# A helical minibinder against a Chloroflexota cyclic nucleotide-binding domain

The surface covered here belongs to a cyclic nucleotide-binding domain-containing protein from a Chloroflexota bacterium. It runs along the target's C-terminal helices and takes in a short neighbouring helix and loop, mixing hydrophobic side chains with a few charged ones. The 78-residue binder laid two helices against it.

Target sequence: MTVLRDDVIGLLTASPLFAGIGRGELRQIADQLEEQHYLAGHRILTEGMSGIEFFLVVEGEAAVESGGRTVATLGPGDFFGEVAALDHGPRTATVRATSALRCLTLPNGALMGFLLDHPRFALNMLHASVRRFKAAMTSAPVAAAADGGG

Starting binder: DREAREAHRAIREMIEYARRMAAAMRRLERLQRQGRASPDSEETREIFRQFRRAFDEYLRWEDRFERAEREFRREERQ

Predicted structure:
């Protein structure tokens, strides 16, 4: 549930995920998002566990950890949880708050319907996700030699 | 509405190909954890081909979505 509508709308307009979305639609979106707060050190997602919630960071920072290593940091405007939410598989990484963290969330299983109801958001999110996937694949150690053969 | 249905279809397809890209990433991560990932291995090369095919299809559907959305907006103004 939205805590403060005007505050949430302001946070949404600051994120590239909502680029090209009109004010009326932003209000509809704000009504669907829930606010969550986490203390520094809290694990929001654990690699290998189930769960398909989607998260948008609006304040604070988090670390993405995979195989015991930090592989990315997240700040305001970044999102996480999308891979498991898209494919219904296990979480691909641990996400841990590295500061006090404020997120807006879609509950378990809501992402697909939300994307279909909000096509511009869907485009923006998928675009960002695919860029992340491409970057991860091209920066893998084996990619340098394999890419030369493709 | 035809344009709206086309845009929704395009989003569904974009999601499907994004899922296939994610699957390729998961496959590569597993191979790496097993110590079996190598640029010389056919399994590793197949994973990159899977990703590339899905990425190419994703871009085609993104283009279709953008065209459908432009047509929808044009008709709303009329």
């Amino acid at each position: 549930m939205t805590v403060l509508r005007d505050d949430v709308i302001g946070l949404l307009t600051a994120s590239p995920l909502f680029a090209g979305i009109g004010r009326g639609e932003l209000r509809q979106i704000a009504d669907q998002l829930e606010e969550q707060h986490y203390l520094a050190g809290h694990r929001i997602l654990t690699e290998g566990m189930s769960g398909i919630e989607f998260f948008l960071v609006v304040e604070g920072e988090a670390a993405v950890e995979s195989g015991g290593r930090t592989v990315a940091t997240l700040g305001p405007g970044d999102f996480f949880g999308e891979v498991a939410a898209l494919d219904h598989g296990p979480r691909t990484a641990t996400v841990r708050a590295t500061s006090a963290l404020r997120c807006l969330t879609l509950p378990n299983g809501a992402l697909m319907g939300f994307l279909l109801d909000h096509p511009r958001f869907a485009l923006n999110m998928l675009h960002a996700s695919v860029r992340r996937f491409k970057a991860a694949m091209t920066s893998a150690p084996v990619a340098a030699a394999a890419d030369g053969g493709g | 509405d035809r344009e709206a249905r086309e845009a929704h279809r395009a989003i569904r397809e974009m999601i499907e190909y994004a899922r296939r890209m994610a699957a390729a990433m998961r496959r590569l991560e597993r191979l790496q954890r097993q110590g079996r990932a190598s640029p010389d291995s056919e399994e590793t090369r197949e994973i990159f081909r899977q990703f590339r095919r899905a990425f190419d299809e994703y871009l085609r559907w993104e283009d279709r979505f953008e065209r459908a959305e432009r047509e929808f907006r044009r008709e709303e103004r009329q």

All structures and outcomes below were predicted by computation, and none was tested experimentally. Each design was made from, and compared with, the best design so far.

## 1. F65Y/E69N

Under F65Y/E69N, interaction with the target was predicted to be disfavoured. In the binder's second helix, F65 had rested on target P119 and L123, while E69 paired with target R120. The tyrosine kept only L123, the neutral asparagine made no lasting contact, and binder E66 also lost its salt bridge to R120. Losing that charge pairing is a plausible cause, though the swaps were not separated.

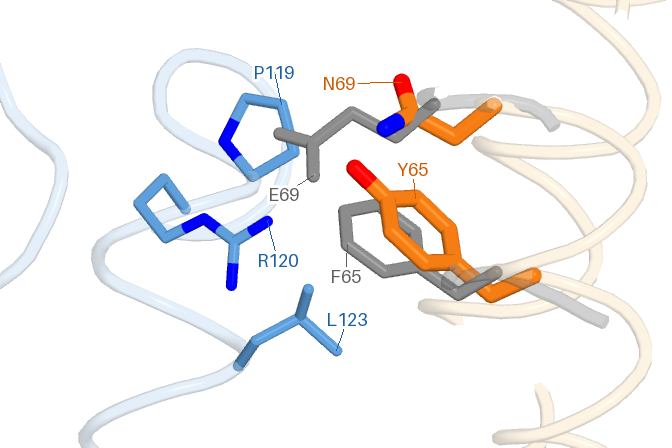
F65Y/E69N beside target P119, R120 and L123, with old side chains gray, new ones orange and target residues blue. Here and below, any dashes link polar atoms that lie close in one sampled model; only those that persist from model to model count as bonds in the text.

## 2. R19F/F48V

Swapping in R19F/F48V left a far weaker predicted binder. On the first helix, phenylalanine at 19 still touched target L86 and D87 but could not replace the arginine's hydrogen bond to the L86 backbone. On the second, the small valine lost F48's contacts with target M137, V142 and A146, touching only A143 and D147. Either loss could have mattered.

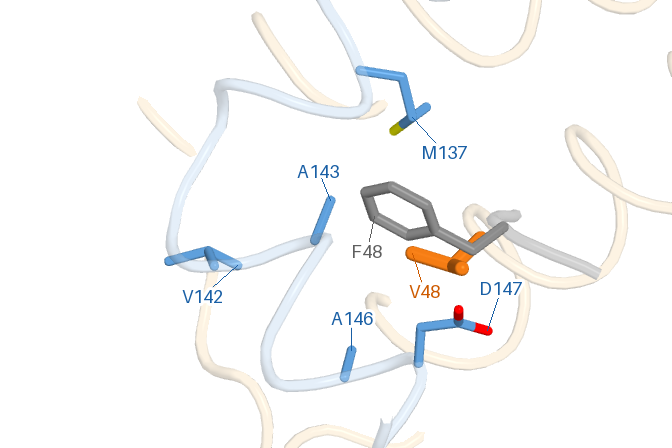
F48V with target M137, V142, A143, A146 and D147.

## 3. H8N/Q32E

With H8N/Q32E, predicted affinity was essentially unaltered. Binder H8 had hydrogen-bonded to the backbone of target L116, which the shorter asparagine only grazed. At the other end of the first helix, residue 32 merely brushed target A140 and P141 as either glutamine or glutamate. Neither position seemed to bear much load.

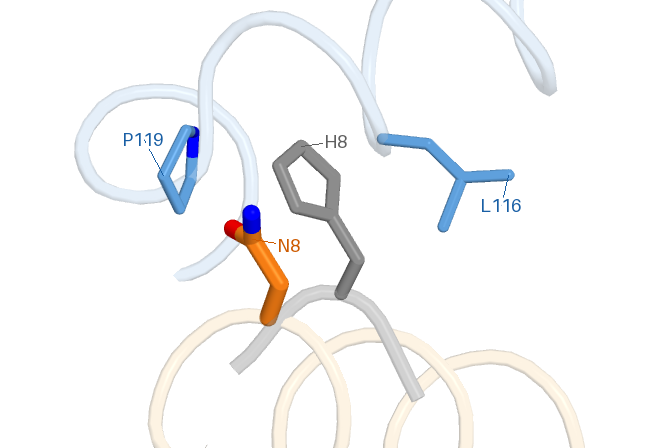
H8N near target L116 and P119.

## 4. A22Q

A22Q in the binder gave a likely poorer binder than the best design so far. The alanine, midway along the first helix, had touched target F133, and glutamine reached V83 as well. Contacts shifted elsewhere, with binder I15 losing target L115 and binder R26 losing target G89. A polar amide may have been a poor match for its hydrophobic neighbours, despite the added reach.

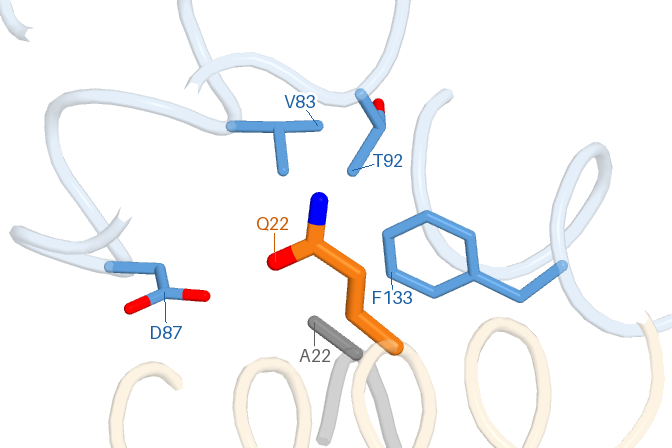
A22Q among target V83, D87, T92 and F133.

## 5. R19F/F51S

If I had to sum up the prediction for R19F/F51S, it would be much worse. Binder position 19 again lost its hydrogen bond to target L86. In the second helix, F51 had covered target F133, K134 and M137, whereas serine touched only F133, probably leaving nonpolar surface uncovered. R19F was shared with design 2, which made it suspect without isolating it.

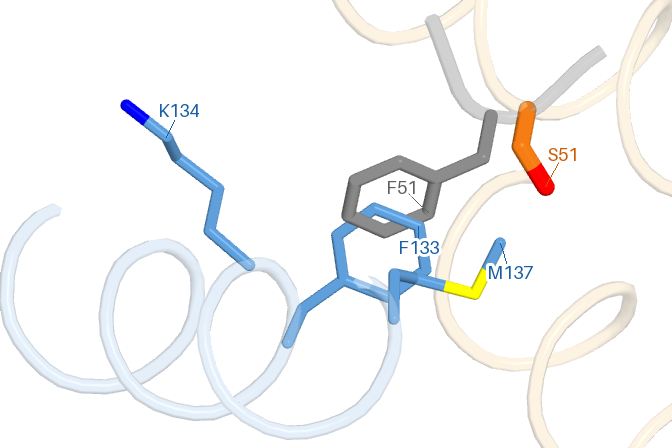
F51S facing target F133, K134 and M137.

## 6. I11V

I11V was evaluated next, and the result was predicted to bind far more loosely than the best design so far. Binder I11, early in the first helix, had sat against target P119 and A122. With valine, the complex could not be modelled with confidence, so there were no reliable contacts to explain such a large response to one missing methyl group.

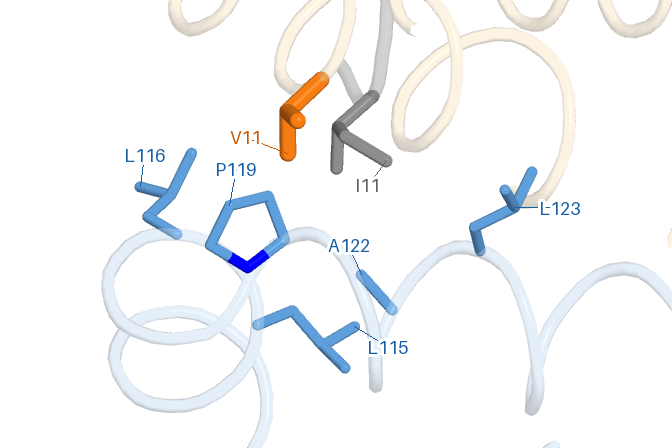
I11V with target L115, L116, P119, A122 and L123.

## 7. A18G/F51W

Under A18G/F51W, the modelled interaction was strongly disfavoured. Binder A18 had only skimmed target L126, V130 and F133, while F51 lay against F133, K134 and M137. The variant had no dependable placement on the target. Glycine can destabilize a helix and tryptophan may have been too bulky, but both explanations remain conjecture.

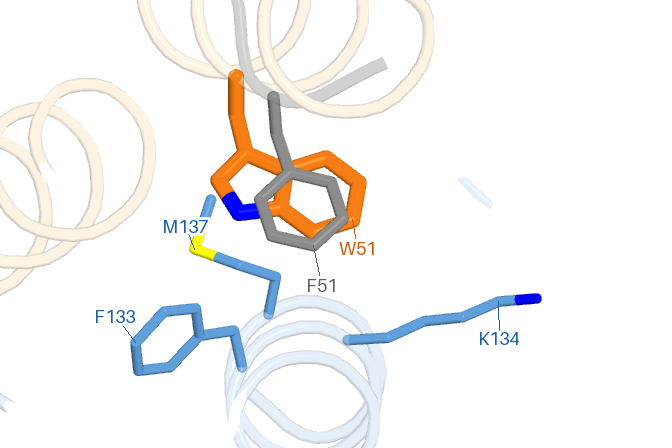
F51W beside target F133, K134 and M137.

## 8. L28R

Swapping in L28R produced a stronger predicted binder, which became the best design so far. Late in the first helix, the leucine had simply leaned on target M137. Arginine kept that contact and added hydrogen bonds to the backbone of target A136, M137 and S139. Carbonyls at the end of a helix are natural partners for arginine, and these bonds apparently outweighed binder P39 and T44 parting from target V142.

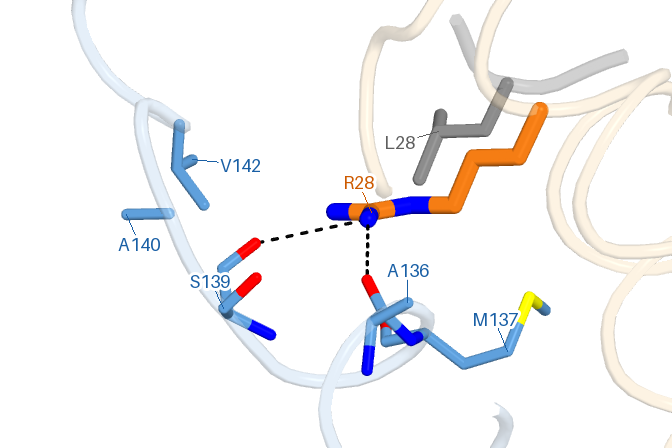
L28R with target A136, M137, S139, A140 and V142.

## 9. I11V

With I11V, now made alongside R28, predicted affinity improved, and the swap was carried forward. Valine touched target P119 and A122 just as isoleucine had. Elsewhere, binder M14 and I15 lost target L126, and binder A22 lost target F133. These contacts do not explain the gain, but the contrast with design 6 shows that the same swap could fare very differently in another background.

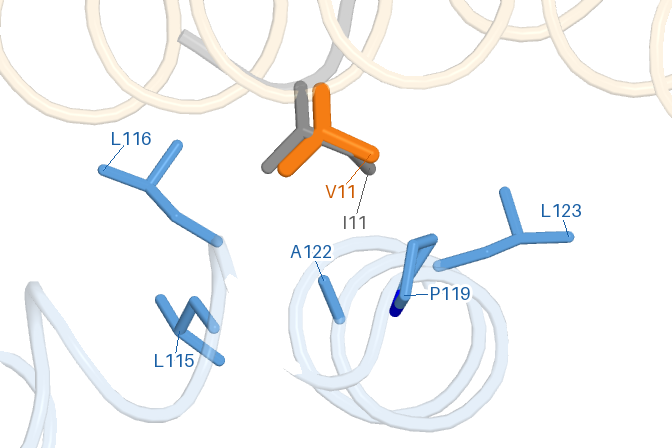
I11V shown against target L115, L116, P119, A122 and L123.

## 10. I15K

I15K gave what was likely a far poorer binder than the best design so far. In the first helix, I15 had nestled against target M112 and L115, and with lysine no trustworthy complex emerged. I would infer that this hydrophobic patch could not compensate for stripping water from a charged amine.

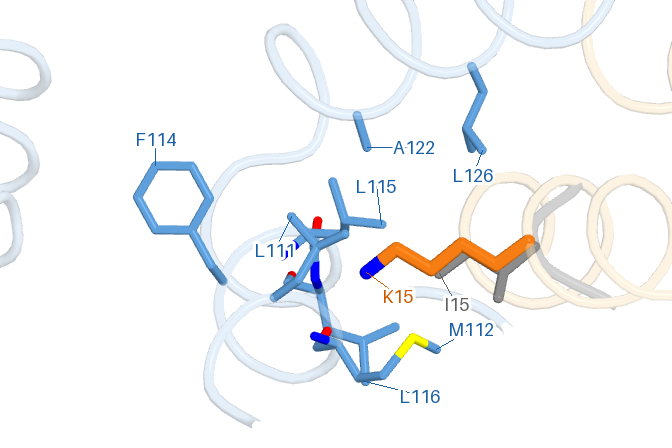
I15K, overlaid on the earlier design's pose, with target L111, M112, F114, L115, L116, A122 and L126.

## 11. Q32A

In a word, the prediction for Q32A was neutral. Binder Q32 had touched target P141, and alanine made no persistent contact. That interaction at the rim seemed dispensable, and the swap was not kept.

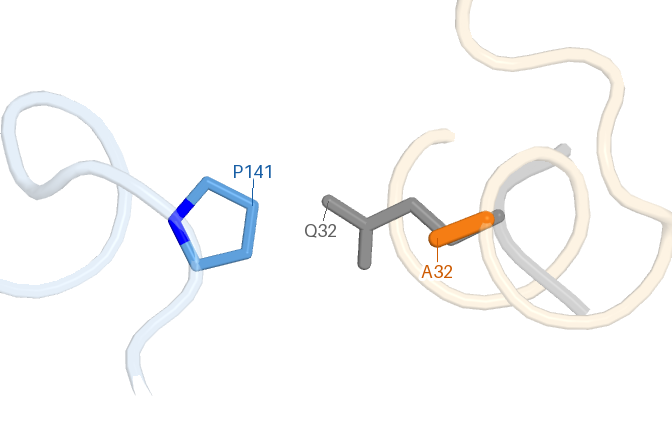
Q32A near target P141.

## 12. A22I/A37L

When A22I/A37L was evaluated, it was predicted to bind more tightly than the best design so far, and both swaps were kept. Binder A22 had by now only grazed target V83 and D87, whereas isoleucine fitted against V83, L86, D87 and F133. In the binder's loop, L37 reached target V142, where alanine had held nothing steadily. Binder R28 lost its hydrogen bond to target M137. Isoleucine plausibly supplied nonpolar bulk that suited this site better than glutamine had, though the credit cannot be divided between the swaps.

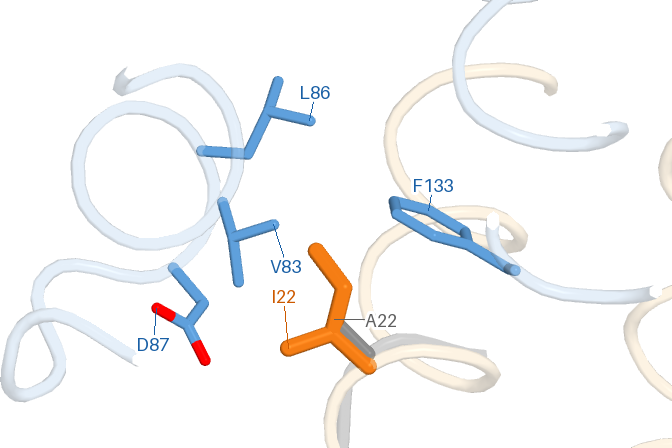
A22I among target V83, L86, D87 and F133.

## 13. M25L/F48L

Under M25L/F48L, interaction with the target was predicted to be largely unaffected. Leucine at binder position 25 kept methionine's contacts with target F133 and M137 and added A136. At 48, leucine touched M137 as phenylalanine had. Both sites stayed hydrophobic and covered, which probably explains the tolerance. Neither swap was retained.

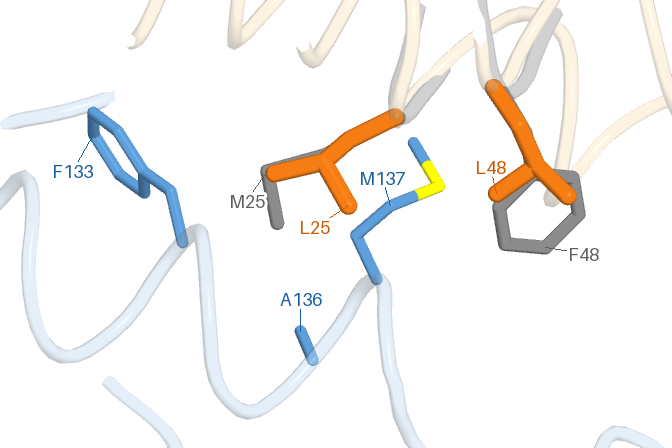
M25L/F48L with target F133, A136 and M137.

## 14. V11A/Y58E

Swapping in V11A/Y58E left a much weaker predicted binder. Alanine at binder position 11 gave up target P119 and A122 and touched L116 instead. In the second helix, Y58 had lain across target L126 and V130 and hydrogen-bonded to the H127 backbone. Glutamate lost that bond and hardly reached the others. A charge beside this hydrophobic stretch looks costly, although the smaller residue at 11 may also have contributed.

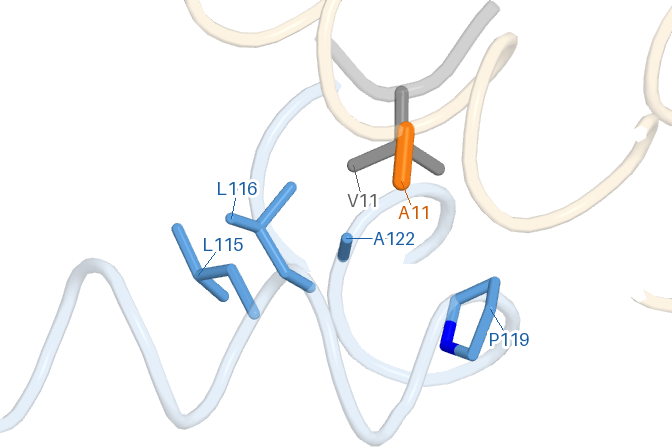
V11A near target L115, L116, P119 and A122.

## 15. H8R/F55L

With H8R/F55L, predicted affinity stayed about the same. Binder R8 traded histidine's hydrogen bond to the target L116 backbone for a packing contact with L116 and a salt bridge to D117. Leucine at binder position 55 kept target K134 but lost V130, and binder L37 left target V142. The gains and losses may have cancelled, or all been minor.

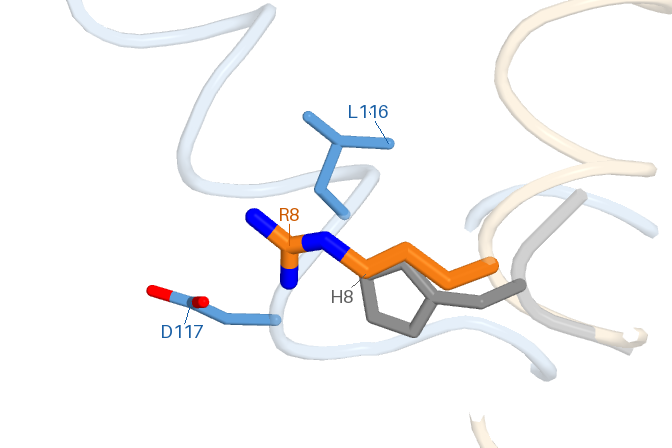
H8R beside target L116 and D117.

## 16. R26Q/E69K

R26Q/E69K was expected to bind far more poorly than the best design so far. Binder R26 had formed a salt bridge with target D87, lain along G89 and P90, and hydrogen-bonded to the P90 backbone. Binder E69 had paired with target R120. The variant could not be placed reliably. Neutralizing one charge and reversing the other presumably undermined both pairings, with unknown shares of the blame.

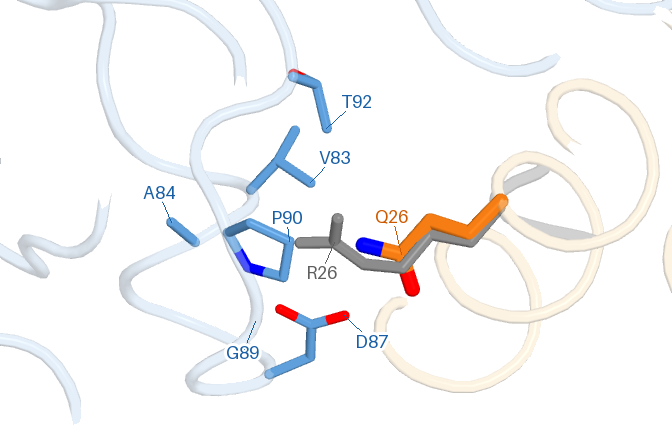
R26Q, overlaid on the earlier design's pose, with target V83, A84, D87, G89, P90 and T92.

## 17. H8R

My one-word summary of the prediction for H8R alone would be neutral. Arginine again replaced the hydrogen bond to target L116 with a packing contact, this time without bridging to D117, and binder L37 again lost target V142. Together with design 15, this suggested that F55L had also made little difference.

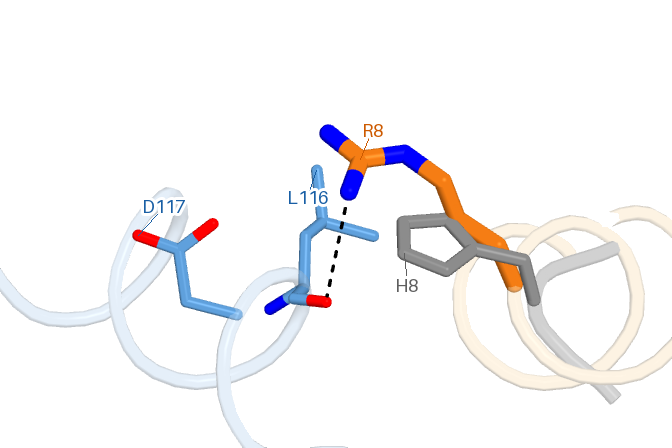
H8R with target L116 and D117.

## 18. Q32A

Q32A was evaluated again, now with I22 and L37 present, and was predicted to bind about as tightly as the best design so far. Binder Q32 had been touching target V142, and alanine let go of it. As before, this peripheral contact appeared to add little.

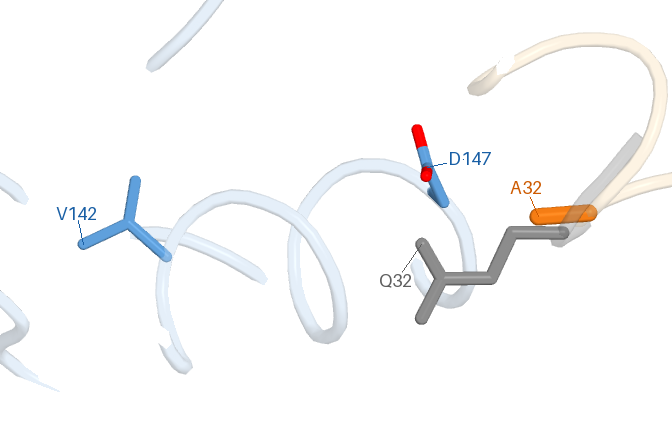
Q32A near target V142 and D147.

## 19. E69D

Under E69D, the modelled interaction was essentially unaffected. Aspartate in the binder's second helix kept the salt bridge to target R120 despite being one carbon shorter. Read with designs 1 and 16, this suggested that negative charge mattered more here than length. The glutamate stayed.

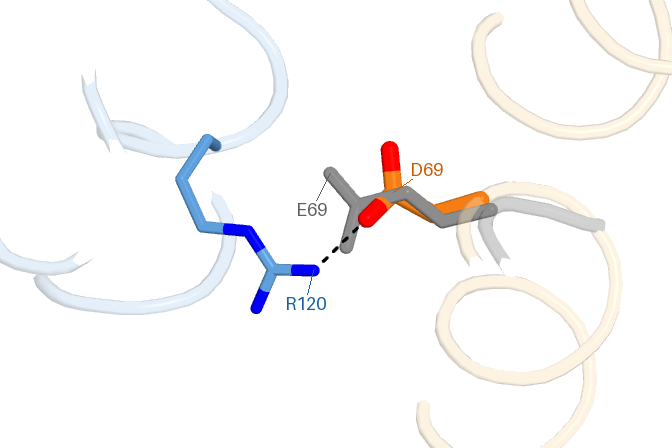
E69D facing target R120.

## What this target wants from a binder

The best design overall came from design 12. It carried I11V/A22I/L28R/A37L and was predicted to bind far better than the starting binder.

Final binder: DREAREAHRAVREMIEYARRMIAAMRRRERLQRQGRLSPDSEETREIFRQFRRAFDEYLRWEDRFERAEREFRREERQ

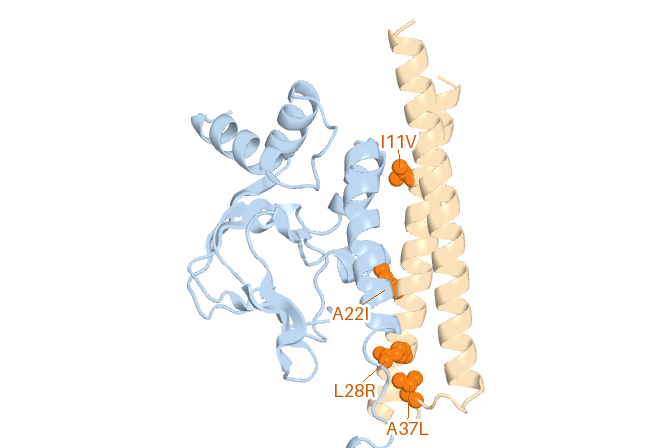
The final complex, with the target pale blue, the binder pale orange and side chains that differ from the start as orange spheres.

The predictions favour a hydrophobic centre. On the binder's first helix, that means an aliphatic residue at 15 for target M112 and L115, isoleucine at 22 for V83, L86 and F133, and methionine or leucine at 25. On the second, F51 and Y58 cover the target's helix from L126 to M137, and F65 covers P119 and L123. Leucine was tolerated at binder positions 48 and 55. Valine at 11 helped only once R28 was present, and L37 was never tested apart from I22.

Around that centre, the predictions favour binder R19 and R26 facing target L86, D87 and P90, and acidic residues at 66 and 69 facing target R120, although most of this evidence came from paired swaps. Arginine was favoured at binder position 28, even though its backbone hydrogen bonds were not evident in the final model. Positions 8 and 32 accepted every swap tried.

The predictions argue against lysine at binder position 15 and glutamine at 22. Less directly, they also argue against replacing F51 or Y58, losing the arginines at 19 and 26, or removing the negative charge opposite target R120.